A tryptophan sits on a loop of arsenate reductase from Methanomicrobiales, at the end of a run of mostly nonpolar residues. That loop, with neighbouring loops and a little helix, formed the site for a 72-residue helical minibinder.

Target sequence: MKQKVLFIGTNNAARTQMAEGYLRARYGDRYEACSAGIAPTALDPLAARMMGEIGVDISKQRAKDLALFDGKEMDYVVVLCAGGVCPMFPWAKETIHVDFPDPGRATGTPDKVMAAYRRSRDAVTAWLDGRFGVK

Starting binder: NKEIKRRYLKSVVFLYRVVKKMLEKLGPDDQKELLEIFEEFLERAKKVTNRDEFVEAYLEFMRRLRELEERR

Predicted structure:
């Protein structure tokens, strides 16, 4: 039986979507991945592009309101804290707080923005490998 | 506008459910404090005019909830 993992952020646009897609693609035999935001926007196409570079297709994923997960028990809840504030989700067996680089704050040339998205992707995926990839 | 009000209402209902779940674990003085924190959030949320203001209110509410939980 797969363990349920919910990634919570603010926008549910980039970092949490990359986390959902990567966990599903690499460890979906053990984990059921989902993600949500407290004020969802839309899947960030640059995040989707960056995941495509490593062979993970997240194009069908959607930004979702955290309210959709009302009362849904999770084995792990991974919270991306915003400015040091970590949203609470009380239906979790274990809550983990993380701080990944926010690629949406990047400015500059297109190449510099894409580099920020890659750094964010690499931070997310490395963390997931370390946390959920070890037996 | 209508989309902001719709998003606010769904989030408020969800946050009420979070409060109900936390109340199950609290003694009377902490229950009173939690309900006061929630009421202050509701008053602030009524005044928001855009998404950023709502996010700020939401996160401030969550910060106060966590402080209450950690004090115990």
């Amino acid at each position: 039986m797969k363990q349920k993992v919910l990634f919570i952020g603010t926008n549910n646009a980039a970092r949490t979507q990359m986390a959902e897609g990567y966990l599903r693609a690499r460890y979906g035999d053990r984990y059921e991945a989902c993600s949500a935001g407290i004020a969802p926007t839309a899947l960030d196409p640059l995040a989707a592009r960056m995941m495509g570079e490593i062979g993970v297709d997240i194009s069908k994923q959607r930004a979702k309101d955290l309210a959709l997960f009302d009362g849904k028990e999770m084995d792990y809840v991974v919270v991306l804290c915003a400015g040091g504030v970590c949203p609470m989700f009380p239906w979790a067996k274990e809550t983990i707080h993380v701080d990944f680089p926010d690629p949406g704050r990047a400015t500059g040339t297109p190449d510099k923005v894409m580099a920020a998205y890659r750094r964010s992707r690499d931070a997310v995926t490395a963390w997931l490998d370390g946390r959920f990839g070890v037996k | 506008n209508k989309e902001i009000k719709r998003r606010y209402l769904k989030s408020v209902v969800f946050l009420y459910r979070v409060v109900k779940k936390m109340l199950e674990k609290l003694g009377p003085d902490d229950q009173k404090e939690l309900l006061e924190i929630f009421e202050e959030f509701l008053e602030r949320a009524k005044k928001v005019t855009n998404r950023d203001e709502f996010v700020e209110a939401y996160l401030e509410f969550m910060r106060r909830l966590r402080e209450l939980e950690e004090r115990r």

All structures here, and every gain, loss or tie in affinity, were computational estimates rather than measurements.

From the binder's first helix, Phe14 lay against the target's Leu66, Ala67, Asp70, Phe89 and Trp91, while Arg17 formed a salt bridge with Asp70. The third helix covered the target's Ile38, Val85, Pro87 and Met88. Each design was made from the running best, initially this starting binder.

The first design combined Arg51Ala and Arg66Met in the third helix, and predicted affinity went down. Arg51 had hydrogen-bonded to the target's Asn11 and the backbone of Ala39, whereas alanine made no lasting contact. Met66 settled against the target's Val85 and Cys86, improving on arginine's glancing touch. The lost hydrogen bonds may have outweighed that packing, though neither mutation was tested alone.

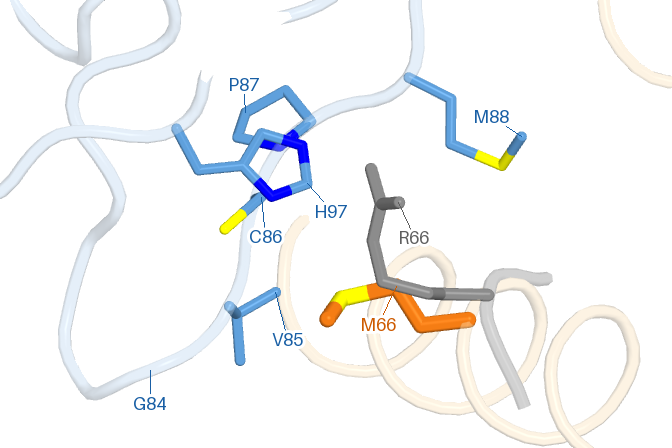
Arg66Met near the target's Val85, Cys86 and Met88, with the old side chain gray, the new one orange and target residues blue. Each close-up shows one of several predicted models, with close polar atoms joined by dashes; a bond that most other predictions lack is treated as absent in the text.

As a variant of the running best, Lys21Arg with Leu59Glu was a far weaker predicted binder. Lys21 had rested on the target's Pro90, and Leu59 on Ile38 and Val85, but the variant could not be placed reliably on the target. Burying a carboxylate against nonpolar side chains is costly, which made Glu59 the likelier suspect.

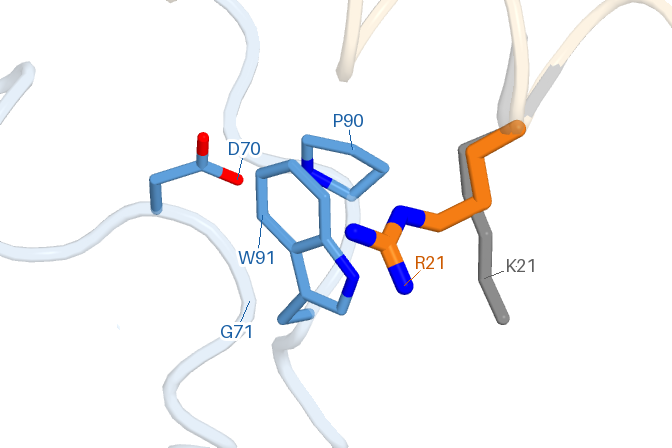
Lys21Arg, overlaid on the earlier design's pose, near the target's Asp70, Pro90 and Trp91.

The predicted affinity of Ser11Met, in the first helix, came out ahead. Serine had only grazed the target's Ile38 and Asp65, while methionine lay against Ile38 and Leu66. Its long, flexible side chain probably filled nonpolar space that serine left empty. Nearby, the binder's Tyr58 picked up the target's Pro87, and Leu59 traded Ile38 for Ala82. This design became the running best.

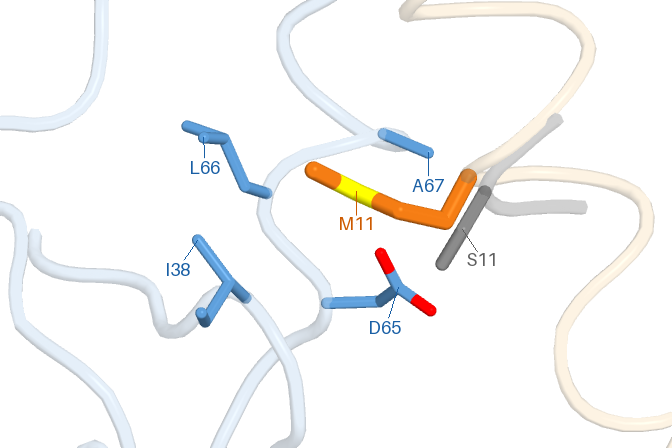
Ser11Met beside the target's Ile38, Asp65 and Leu66.

Met11Lys with Leu59Thr was predicted to roughly preserve affinity. Lys11 gave up the target's Leu66 but still lay along Ile38, hydrogen-bonded to its backbone and formed a salt bridge with Asp65. Thr59 kept the target's Val85 and lost Ala82. The new polar bonds may have offset the lost packing, and neither mutation was carried forward.

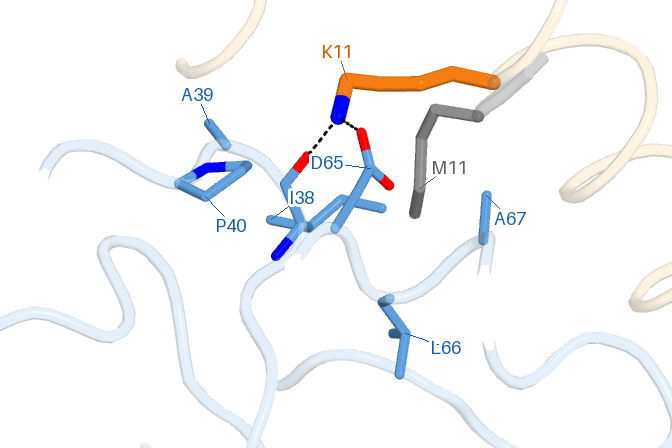
Met11Lys among the target's Ile38, Asp65 and Leu66.

Met11Val was predicted to leave a much poorer binder. Valine lost methionine's packing on the target's Ile38 and Leu66 and merely brushed Asp65 and Ala67. Being hydrophobic was apparently not enough here: methionine and lysine could both reach Ile38, while short, branched valine could not.

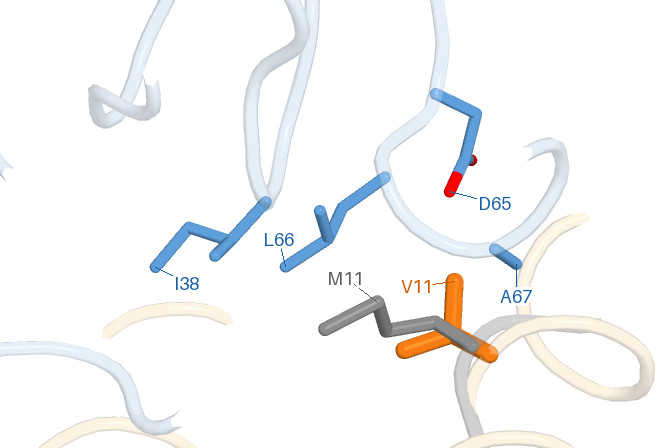
Met11Val with the target's Ile38, Asp65, Leu66 and Ala67.

Next came Arg17Ile, which diminished modelled binding. Isoleucine still touched the target's Trp91, as arginine had, but had no charge to pair with Asp70. The missing salt bridge was the most direct explanation.

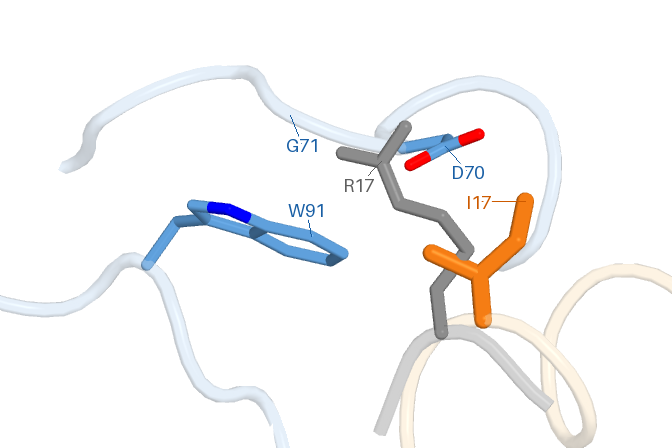
Arg17Ile next to the target's Asp70 and Trp91.

With Met22Leu and Leu59Phe together, predicted affinity went up. Leu22, in the first helix, scarcely reached the target's Met88, on which methionine had rested. Phe59 kept leucine's contacts with the target's Ala82 and Val85 and added Ile38 and Pro87. A broad ring seemed well suited to spanning this nonpolar patch, although the pairing left each mutation's share uncertain. Both entered the new running best.

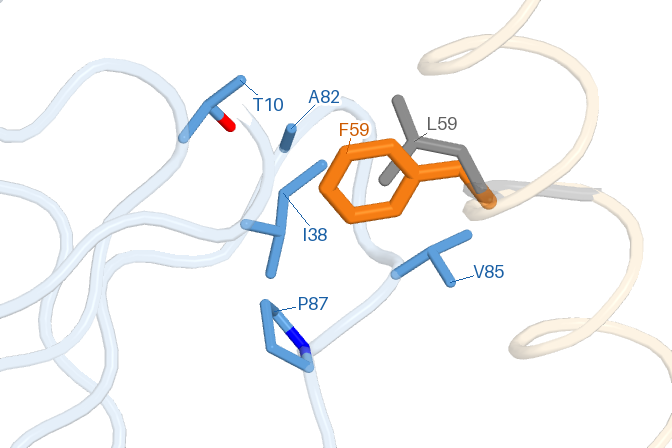
Leu59Phe facing the target's Ile38, Ala82, Val85 and Pro87.

The design carrying Lys10Arg and Met62Gln was a weaker predicted binder than the running best. Position 10, in the first helix, only skimmed the target with either side chain. In the third helix, Met62 had nestled against the target's Pro87 and Met88. Glutamine lay against Val85 and Pro87 instead and hydrogen-bonded to the Met88 backbone, a bond that may not have repaid the cost of moving an amide out of water.

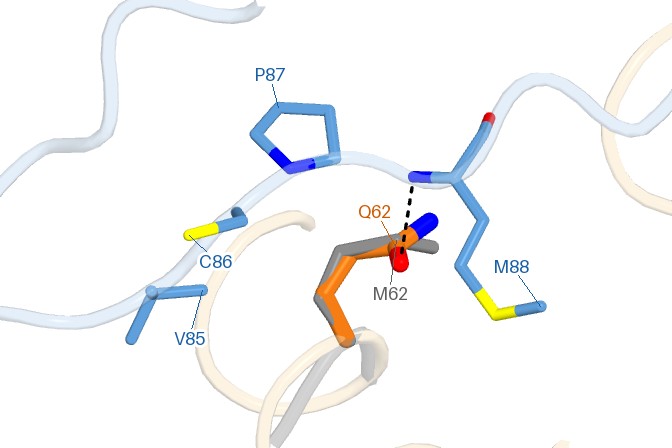
Met62Gln beside the target's Val85, Pro87 and Met88.

The computed affinity of Lys21His with Glu56Asp came out about even. Histidine rested on the target's Pro90 just as lysine had, and neither acid at position 56, in the third helix, held any contact with the target. The running best was kept.

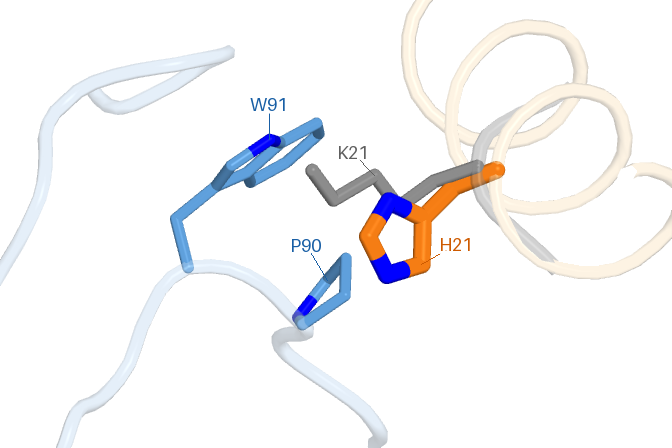
Lys21His near the target's Pro90 and Trp91.

Phe59Met was predicted to reduce affinity. Methionine retained the target's Val85 but let go of Ile38, Ala82 and Pro87. As a single mutation, it showed that the ring mattered in this design, probably because a slender chain could not cover the same surface.

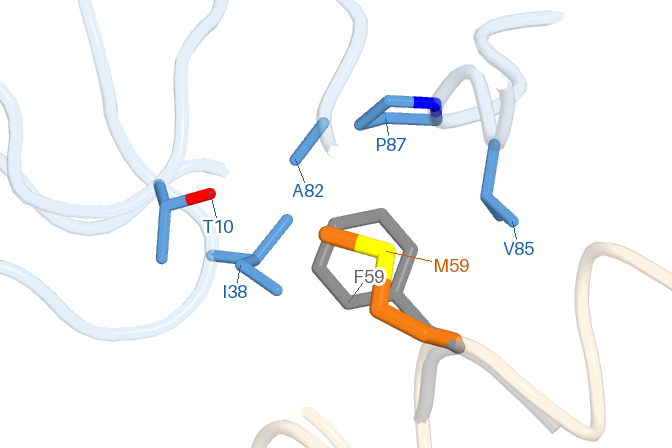
Phe59Met facing the target's Ile38, Ala82, Val85 and Pro87.

Lys10Arg alone was predicted to leave binding essentially unchanged, and it was not adopted. Arginine leaned on the target's Ala67, which lysine had only brushed, to no evident benefit. This pointed to Met62Gln as the source of the earlier pair's loss.

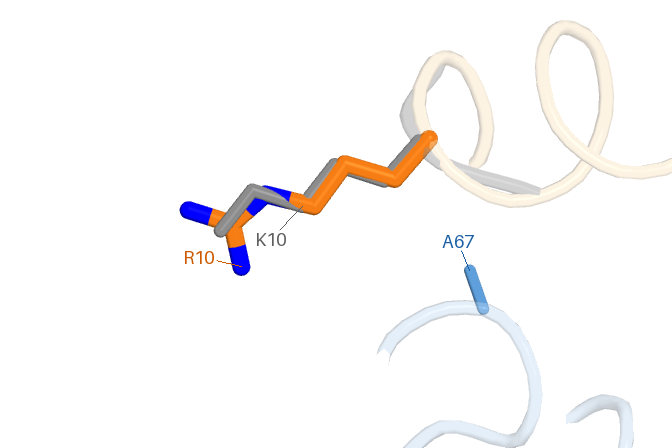
Lys10Arg beside the target's Ala67.

Lys21His was then joined with Met62Gln, and modelled binding was greatly diminished. His21 stayed on the target's Pro90, while Gln62 again exchanged packing on Met88 for a backbone hydrogen bond. Histidine had been tolerated before, so suspicion fell on glutamine, though the contacts did not explain why this loss was so much larger.

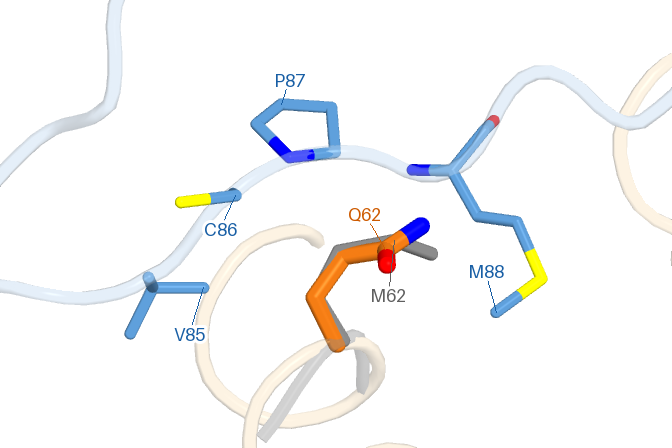
Met62Gln with the target's Val85, Cys86, Pro87 and Met88.

Predicted affinity for Phe59Ser with Arg63His went down. Serine barely reached the target's Val85 and left the rest of phenylalanine's patch. His63, a turn further along the helix, lost arginine's contact with Val85. Both mutations removed packing, and either could have contributed.

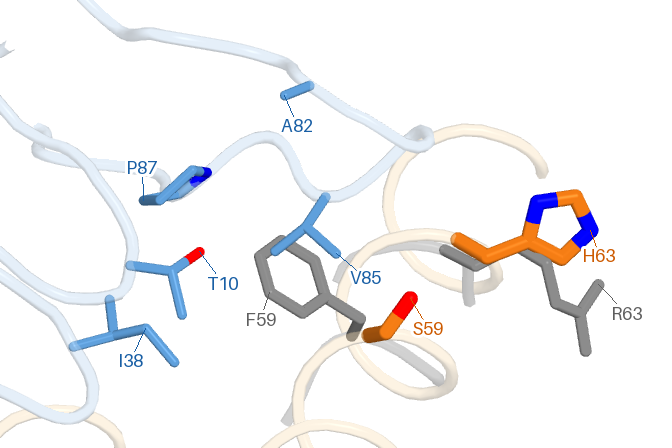
Phe59Ser and Arg63His near the target's Ile38, Ala82, Val85 and Pro87.

Lys21Val with Met62Lys made a far weaker predicted binder. Valine kept only a faint touch on the target's Pro90 and Trp91. Lys62 lay against Val85 and Met88 and hydrogen-bonded to the Cys86 backbone, but lost Pro87. Other binder residues gained contacts with the target's Met88 without rescuing the design. As with glutamine, a polar group in nonpolar surroundings was a plausible cause, though Val21 may have added to the loss.

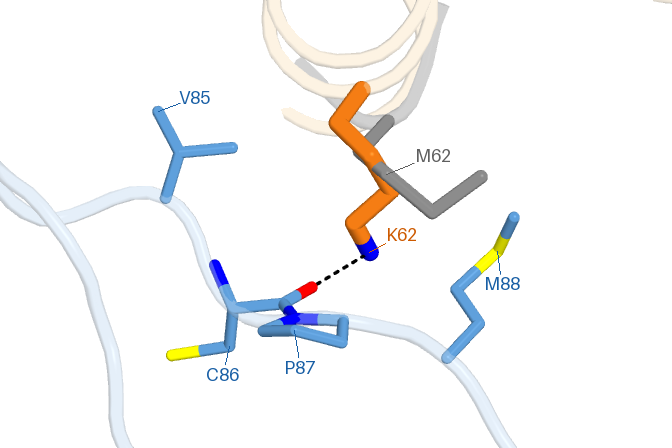
Met62Lys among the target's Val85, Cys86, Pro87 and Met88.

The predicted affinity of Tyr8Leu with Tyr58Phe came out far behind. In the first helix, leucine lost tyrosine's faint touch on the target's Ala39, while in the third, Phe58 kept both Ile38 and Pro87. Elsewhere, the binder's Met11 slipped off the target's Leu66, and Arg51 off Thr41. These modest shifts did not readily explain so large a drop.

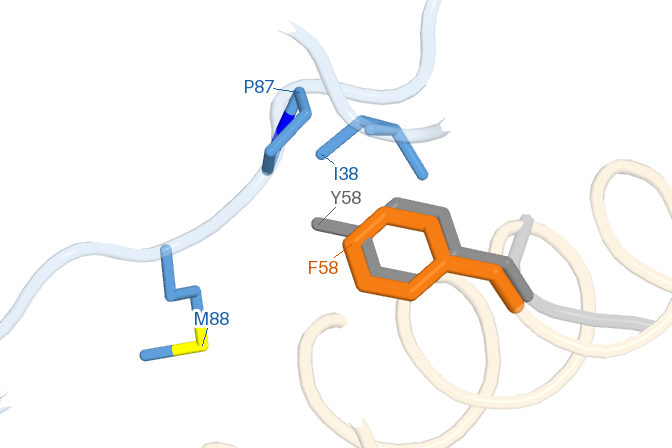
Tyr58Phe beside the target's Ile38, Pro87 and Met88.

Lys46Arg, in the second helix, was predicted to leave affinity about where it was. Neither side chain made a lasting contact with the target, and the swap kept the same charge. It was not carried forward.

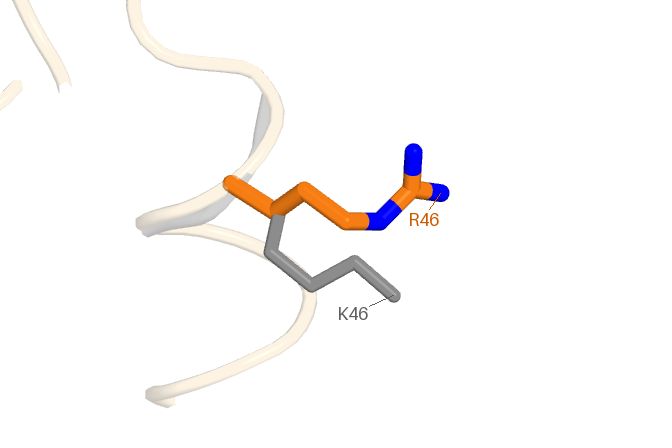
Lys46Arg, with no target residue close enough to be drawn.

The best design overall carried Ser11Met, Met22Leu and Leu59Phe. It was predicted to bind far better than the starting binder, with a confidently modelled interface.

Final binder: NKEIKRRYLKMVVFLYRVVKKLLEKLGPDDQKELLEIFEEFLERAKKVTNRDEFVEAYFEFMRRLRELEERR

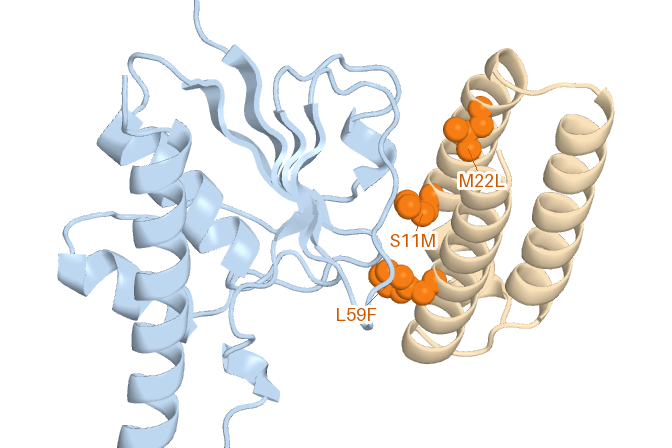
The whole final complex, with the target pale blue, the binder pale orange and side chains that differ from the start as orange spheres.

For this target, the predictions favored broad nonpolar packing with a few well-placed polar bonds. On the binder's first helix, position 11 needed a long side chain that could reach the target's Ile38: methionine served, and lysine held even when paired with Thr59. Arg17 supplied a positive charge for the target's Asp70. Phe14 and Val18, never mutated, covered the area around the target's Trp91.

On the third helix, the predictions favored phenylalanine at 59, spanning the target's Ile38, Ala82, Val85 and Pro87, and methionine at 62, against Pro87 and Met88. Arg51, with its hydrogen bonds, and the tyrosines at 8 and 58 seemed worth keeping, although they were only changed in pairs. Conservative swaps at binder positions 10, 46 and 56 made little predicted difference, as did histidine at 21.

The predictions argued against a short side chain at binder position 11, removing the charge at 17, and giving up the ring at 59, perhaps especially for an acid. They also disfavored designs with glutamine or lysine at 62, even though both offered a new hydrogen bond.